Student: The target is a helix-turn-helix transcriptional regulator from Actinomycetes.

Target sequence: MSSEAAPTRPRVCGIADALVLVGDRWALLALRELGFGVGRFNDIQVNTGAPRASLSARLRSLEEGGLVERRRYSEHPPRDEYLLTEAGRELLPVLADLRAWGEKYASPIVRGTSP

Starting nanobody sequence: QVQLVETGGGLVQPGGSLRLSCTASGFDLLYYMMNWVRQAPGKGLEWLSGIHVIWGETYYADSVKGRFTISRDNAKNTLYLQMNSLQPDDTAVYFCAKAKDEGGYSSGPGLDDVYWGQGTQVTVSS

Tutor: The structures and the effects of each replacement are all inferred from computational predictions, not measured.

Student: Numbering sequentially along each chain, the first round is E102→N in the binder's CDR3. What happens?

Tutor: It is expected to enhance affinity. The starting nanobody has no reliable placement on the target, whereas this variant settles with N102 grazing target L34, G37 and L84. Removing a charge beside these nonpolar residues may help. The variant becomes the parent sequence.

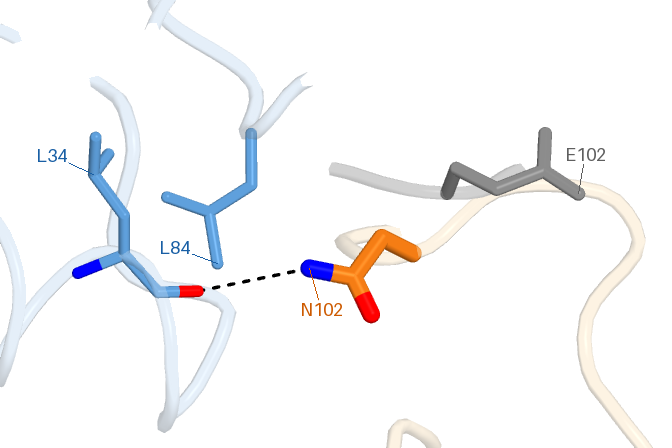
E102→N near target L34 and L84, with the old binder laid onto the new pose, the old side chain gray, the new one orange and target residues blue. In every panel, a dashed line is a polar contact in that particular model; some don't hold up in repeat predictions, and the text doesn't count them.

Student: What about L30→I and Y31→W in CDR1, with I54→V and E57→W in CDR2?

Tutor: Predicted binding is greatly reduced. In the parent sequence, L30 brushes target P93, Y31 rests against R89, E90 and P93, I54 meets L92, P93 and A96, and E57 lies against F36 and pairs with R99. Tryptophan cannot keep that salt bridge, but the variant has no dependable pose, and no single replacement can be blamed.

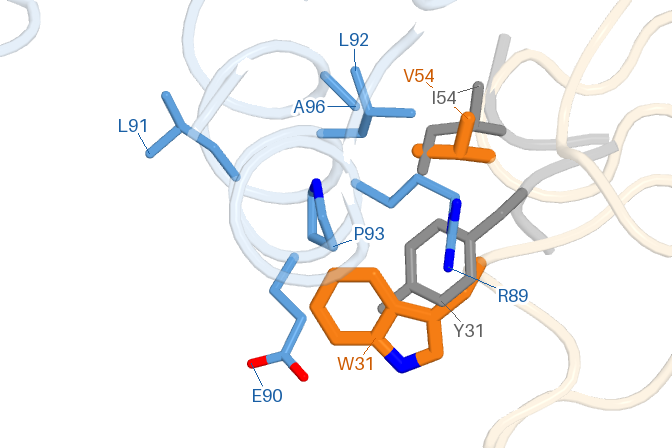
Y31→W and I54→V, with target R89, E90, L92, P93 and A96.

Student: And L30→S alone?

Tutor: This is expected to be a much weaker binder, with no clear placement. The leucine's light touch on target P93 hardly explains so large a loss. Its hydrophobic bulk may instead support the shape of CDR1.

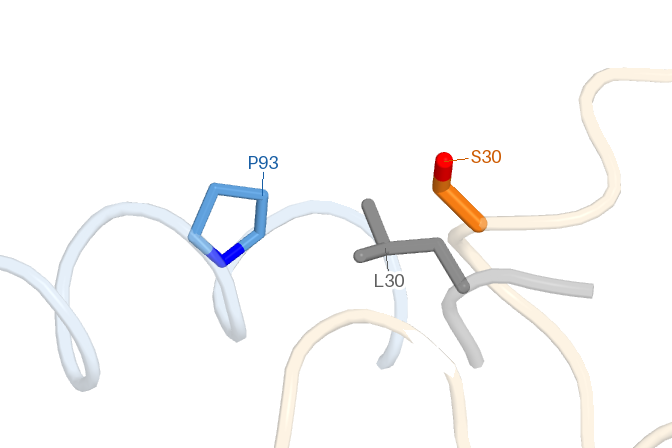
L30→S beside target P93.

Student: How do L30→V, Y31→W and Y32→A fare alongside D101→E in CDR3?

Tutor: They are predicted to destabilize the complex severely, leaving its arrangement uncertain. Binder Y31 and Y32 both lean on target R89 in the parent sequence, while D101 forms a salt bridge with target R71. Alanine removes one ring and tryptophan enlarges the other, which may spoil the fit, although the four effects cannot be separated.

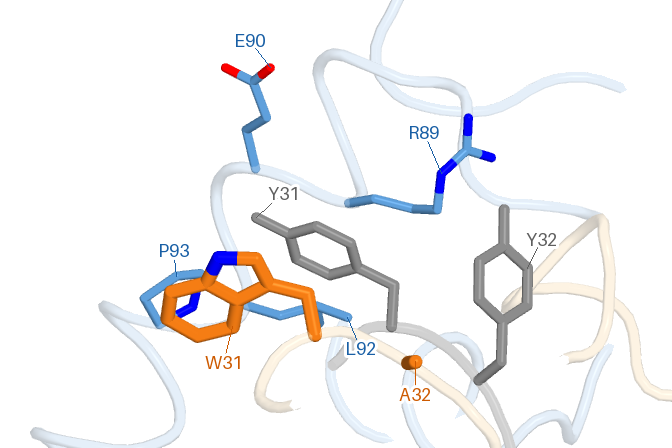
Y31→W and Y32→A, with target R89, E90, L92 and P93.

Student: What follows from I54→F and W55→F in CDR2?

Tutor: Predicted binding falls sharply, and no convincing pose remains. Binder W55 normally nestles among target G35, F36, L92, L95 and A96, hydrogen bonding to the G35 backbone and, through its own backbone, to R99. Phenylalanine lacks the ring NH for the first bond, and a ring at 54 might crowd the target helix around P93.

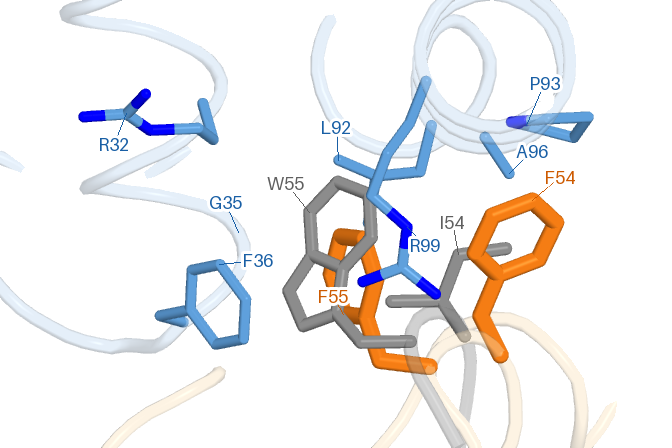
I54→F and W55→F, with target G35, F36, L92, P93, A96 and R99.

Student: Staying in CDR2, what about H52→F with I54→V?

Tutor: Predicted binding is improved, and both enter the parent sequence. F52 gives up histidine's hydrogen bond to the backbone of target F36 but stays against that residue, plausibly a good aromatic match. V54 keeps target L92 and P93 while losing A96, and the backbone of binder Y31 gains a hydrogen bond to target R89. Either replacement could be responsible.

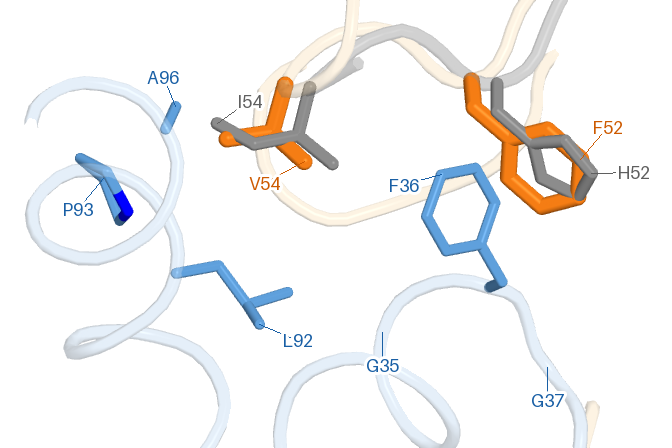
H52→F and I54→V, with target F36, L92, P93 and A96.

Student: The next round pairs W55→F with D101→E. What is the result?

Tutor: The pair is expected to reduce affinity. F55 keeps tryptophan's neighbors but loses the hydrogen bond to target G35, while E101 preserves the salt bridge with target R71. The missing bond may matter in this setting, though the longer acid could also carry a cost.

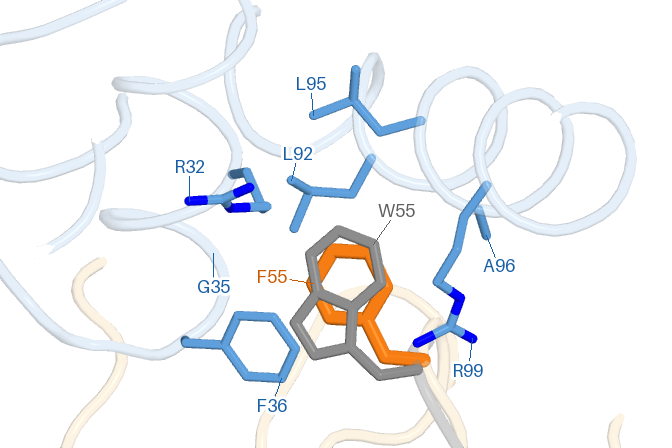
W55→F among target G35, F36, L92, L95, A96 and R99.

Student: Suppose V54→I and W55→R come with Y105→R and S106→D in CDR3?

Tutor: That is expected to be a far weaker binder, and it cannot be placed reliably. In the parent sequence, Y105 shares a backbone hydrogen bond with target G37, and S106 skims R40. Isoleucine has already been tolerated at 54, whereas arginine at 55 brings charge into a largely hydrophobic patch near target R99, making it one plausible cause.

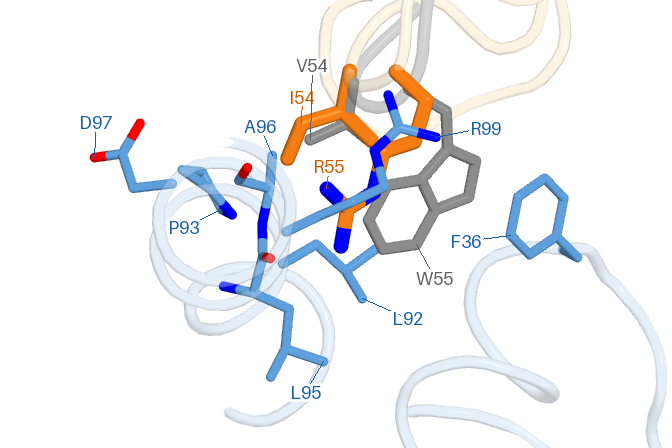
V54→I and W55→R laid onto the earlier design's pose, with target F36, L92, P93, L95, A96 and R99.

Student: What does E57→D do by itself?

Tutor: Predicted binding is essentially unchanged, so the parent sequence stays. The shorter acid loses contact with target F36 but still pairs with R99, suggesting that charge matters more here than length.

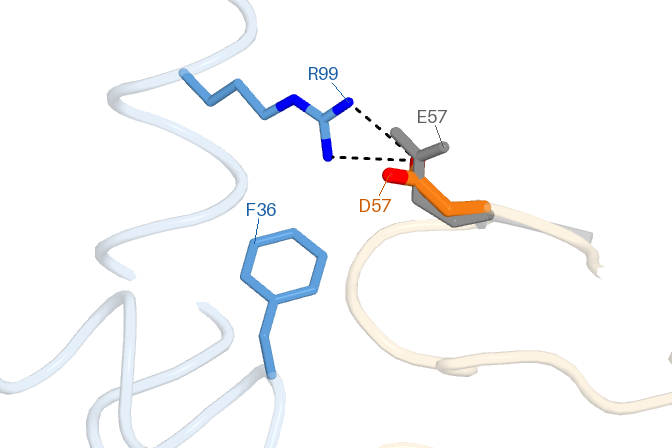
E57→D with target F36 and R99.

Student: And D101→N with S107→G, both in CDR3?

Tutor: Expected affinity stays about level, and neither is kept. N101 trades the salt bridge with target R71 for contact with L83, and binder Y31 loses its backbone bond to target R89. Position 107 makes no lasting contact either way. The R71 bridge therefore looks dispensable.

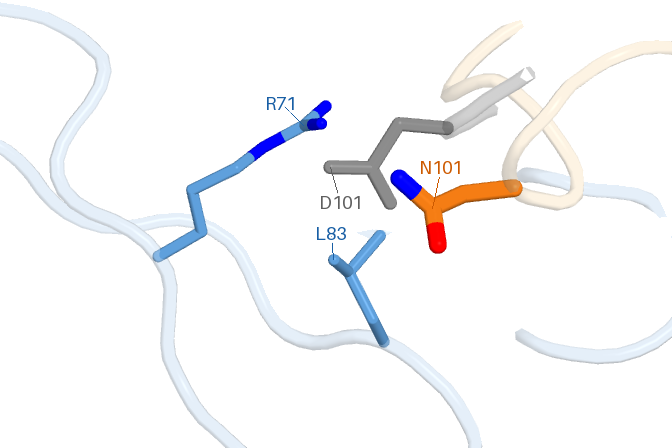
D101→N with target R71 and L83.

Student: How about F52→W, D101→R, G104→P and S106→Y?

Tutor: Predicted binding is again about the same, leaving the parent sequence in place. W52 covers target F36 and G37, and P104 also rests on G37, but R101 puts a positive charge against target R71, and Y106 loses the faint contact with R40. Binder Y32 gains a hydrogen bond to target R89 as Y31 loses one. Gains and losses may cancel.

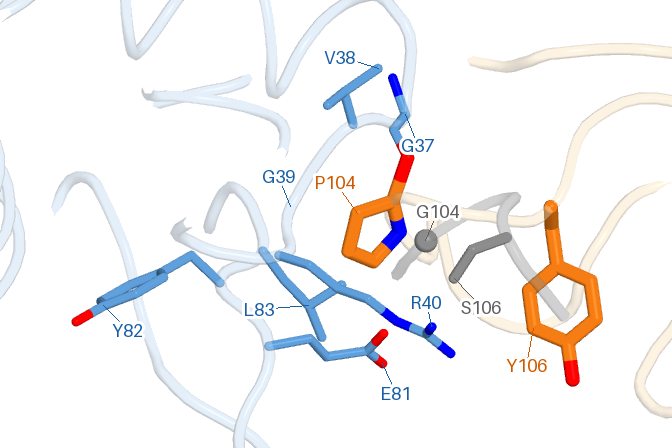
G104→P and S106→Y, with target G37, G39, R40 and E81.

Student: What comes of L29→I in CDR1, W55→F and E57→D in CDR2, and V114→D in CDR3?

Tutor: Together they are predicted to stabilize the complex, and all four are carried forward. F55 sits against target G35, F36, L95 and A96 without tryptophan's hydrogen bonds, and D57 retains both F36 and the R99 salt bridge. Positions 29 and 114 have no persistent contacts before or after. Binder N102 now meets target E81 and L83 and hydrogen bonds to the Y82 backbone, while binder D101 loses its R71 bridge. That CDR3 adjustment may contribute. Since W55→F also appears in variants that fare worse, its effect may depend on its company.

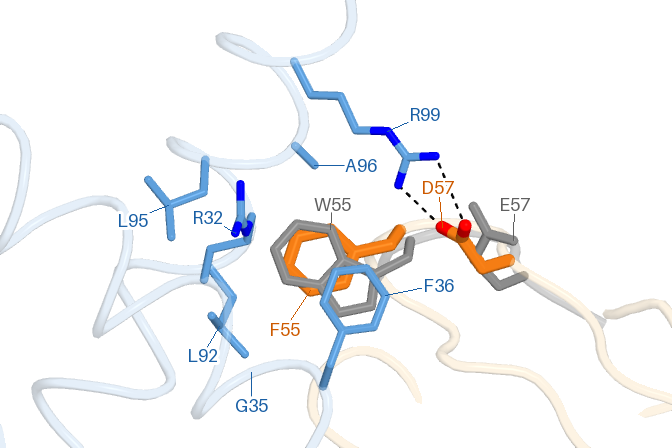
W55→F and E57→D, with target G35, F36, L95, A96 and R99.

Student: What about D28→T in CDR1 with S107→A in CDR3?

Tutor: This is expected to be a stronger binder, and it becomes the parent sequence. Neither position consistently touches the target, before or after, so the contacts do not explain the gain.

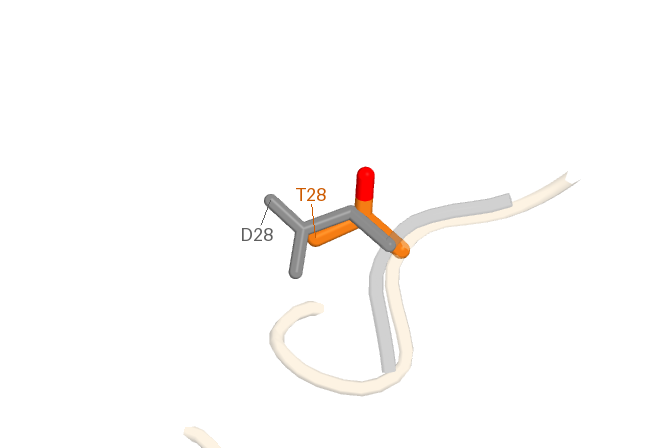
D28→T, with no target residue close enough to be drawn.

Student: How does the combination of Y32→L, F52→R, F55→D and D57→T do?

Tutor: It is expected to reduce affinity drastically, with no trustworthy pose. It strips away the rings facing target R89 and the patch around F36, along with the acid paired with R99. Placing charges on that hydrophobic patch is probably costly, but none of these effects is isolated.

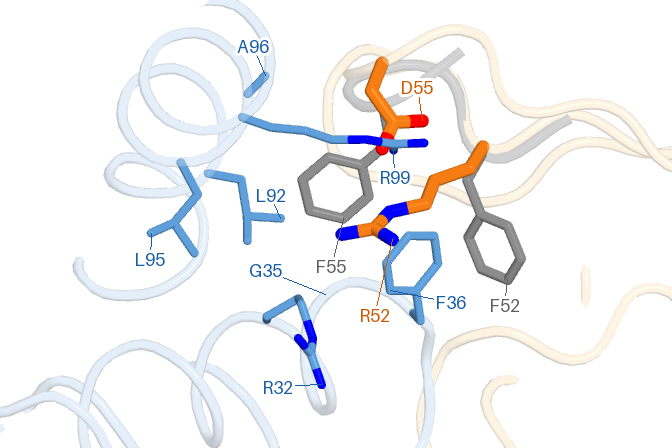
F52→R and F55→D laid onto the earlier design's pose, with target G35, F36, L95, A96 and R99.

Student: And F52→G on its own?

Tutor: Predicted binding is greatly reduced, and the binder loses its defined placement. Glycine leaves no side chain to cover target F36 and may also loosen CDR2. Histidine, phenylalanine and tryptophan all maintain that contact, which suggests that a ring suits this position.

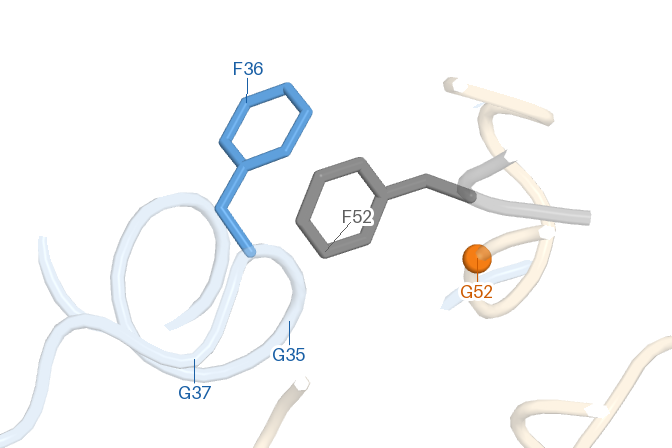
F52→G with target G35, F36 and G37.

Student: What does G108→R in CDR3 do?

Tutor: It is expected to enhance affinity and joins the parent sequence. Like the glycine, R108 has no stable target contact. However, binder Y105 now lies against target R40 and hydrogen bonds to its backbone and to D43, while binder N102 leaves target G37. The benefit may be indirect, through a change in the shape of CDR3.

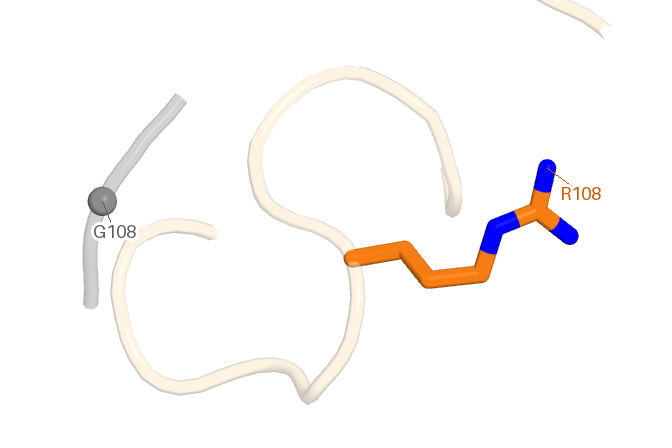
G108→R, with the old binder laid onto the new pose and no target residue close enough to be drawn.

Student: What happens with Y32→W and V54→M?

Tutor: They are predicted to destabilize the complex strongly, and no settled pose emerges. In the parent sequence, Y32 lies along target R89 and hydrogen bonds to it, while V54 fits against L92 and P93. Both new side chains are larger, so either might crowd this helix.

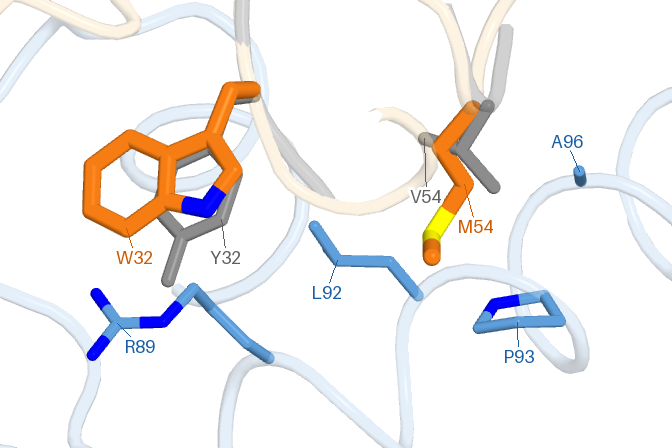
Y32→W and V54→M laid onto the earlier design's pose, with target R89, L92, P93 and A96.

Student: And F52→I with F55→Q?

Tutor: A much weaker binder is expected, again without a reliable placement. Both rings that meet target F36 disappear. Isoleucine is hydrophobic but lacks a flat face, and polar glutamine seems a poor partner for target L95 and A96, though their separate costs are unknown.

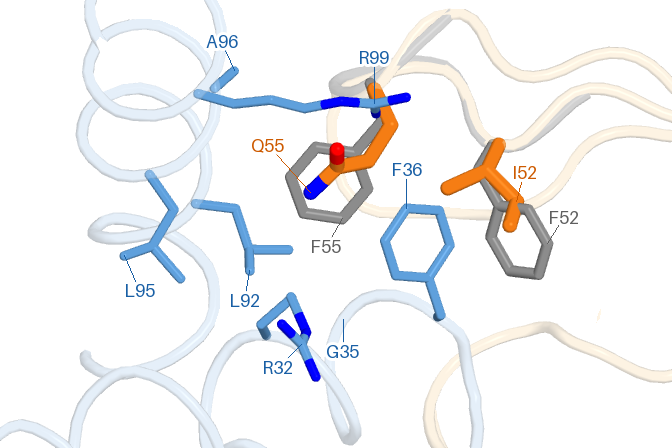
F52→I and F55→Q laid onto the earlier design's pose, with target G35, F36, L95 and A96.

Student: Which design comes out best overall?

Tutor: The one from the G108→R round, which also carries D28→T, L29→I, H52→F, I54→V, W55→F, E57→D, E102→N, S107→A and V114→D. Its predicted binding is greatly improved over the start, and its interface is modelled with confidence.

Final sequence: QVQLVETGGGLVQPGGSLRLSCTASGFTILYYMMNWVRQAPGKGLEWLSGIFVVFGDTYYADSVKGRFTISRDNAKNTLYLQMNSLQPDDTAVYFCAKAKDNGGYSARPGLDDDYWGQGTQVTVSS

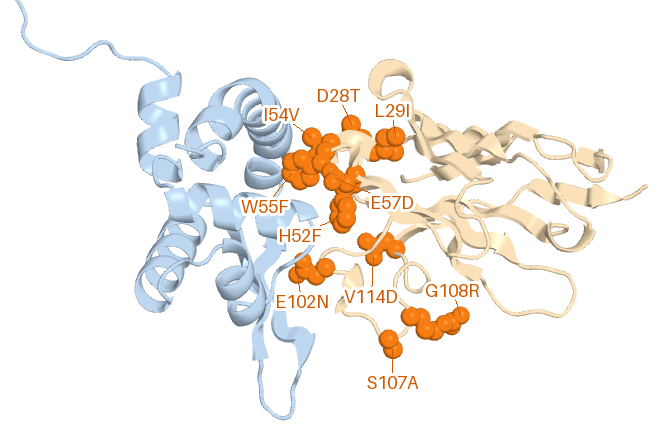
The whole final complex, with the target pale blue, the binder pale orange and side chains that differ from the start as orange spheres.

Student: So what does this target want from a binder?

Tutor: The predictions favor aromatic side chains at binder positions 52 and 55 around target F36, a compact hydrophobic residue at 54 against L92 and P93, and an acid of either length at 57 to pair with R99. In CDR1, they favor keeping L30 and the tyrosines at 31 and 32 that meet target R89.

In CDR3, they favor neutral asparagine over glutamate at 102, where it ends up hydrogen bonding to target E81 and the Y82 backbone. Binder Y105 engages target R40 and D43, apparently helped by arginine at 108, so positions away from the interface matter too. Position 101 seems more tolerant, although its aspartate finishes with a salt bridge to target R89 and a backbone hydrogen bond to R71.

The clearest things to avoid are serine at 30 and glycine at 52, each of which sharply lowers predicted binding alone. With less certainty, because the evidence comes from combined replacements, the predictions also disfavor charged or polar side chains in place of the ring at 55, bulkier ones at 31, 32 or 54, and loss of the acid at 57.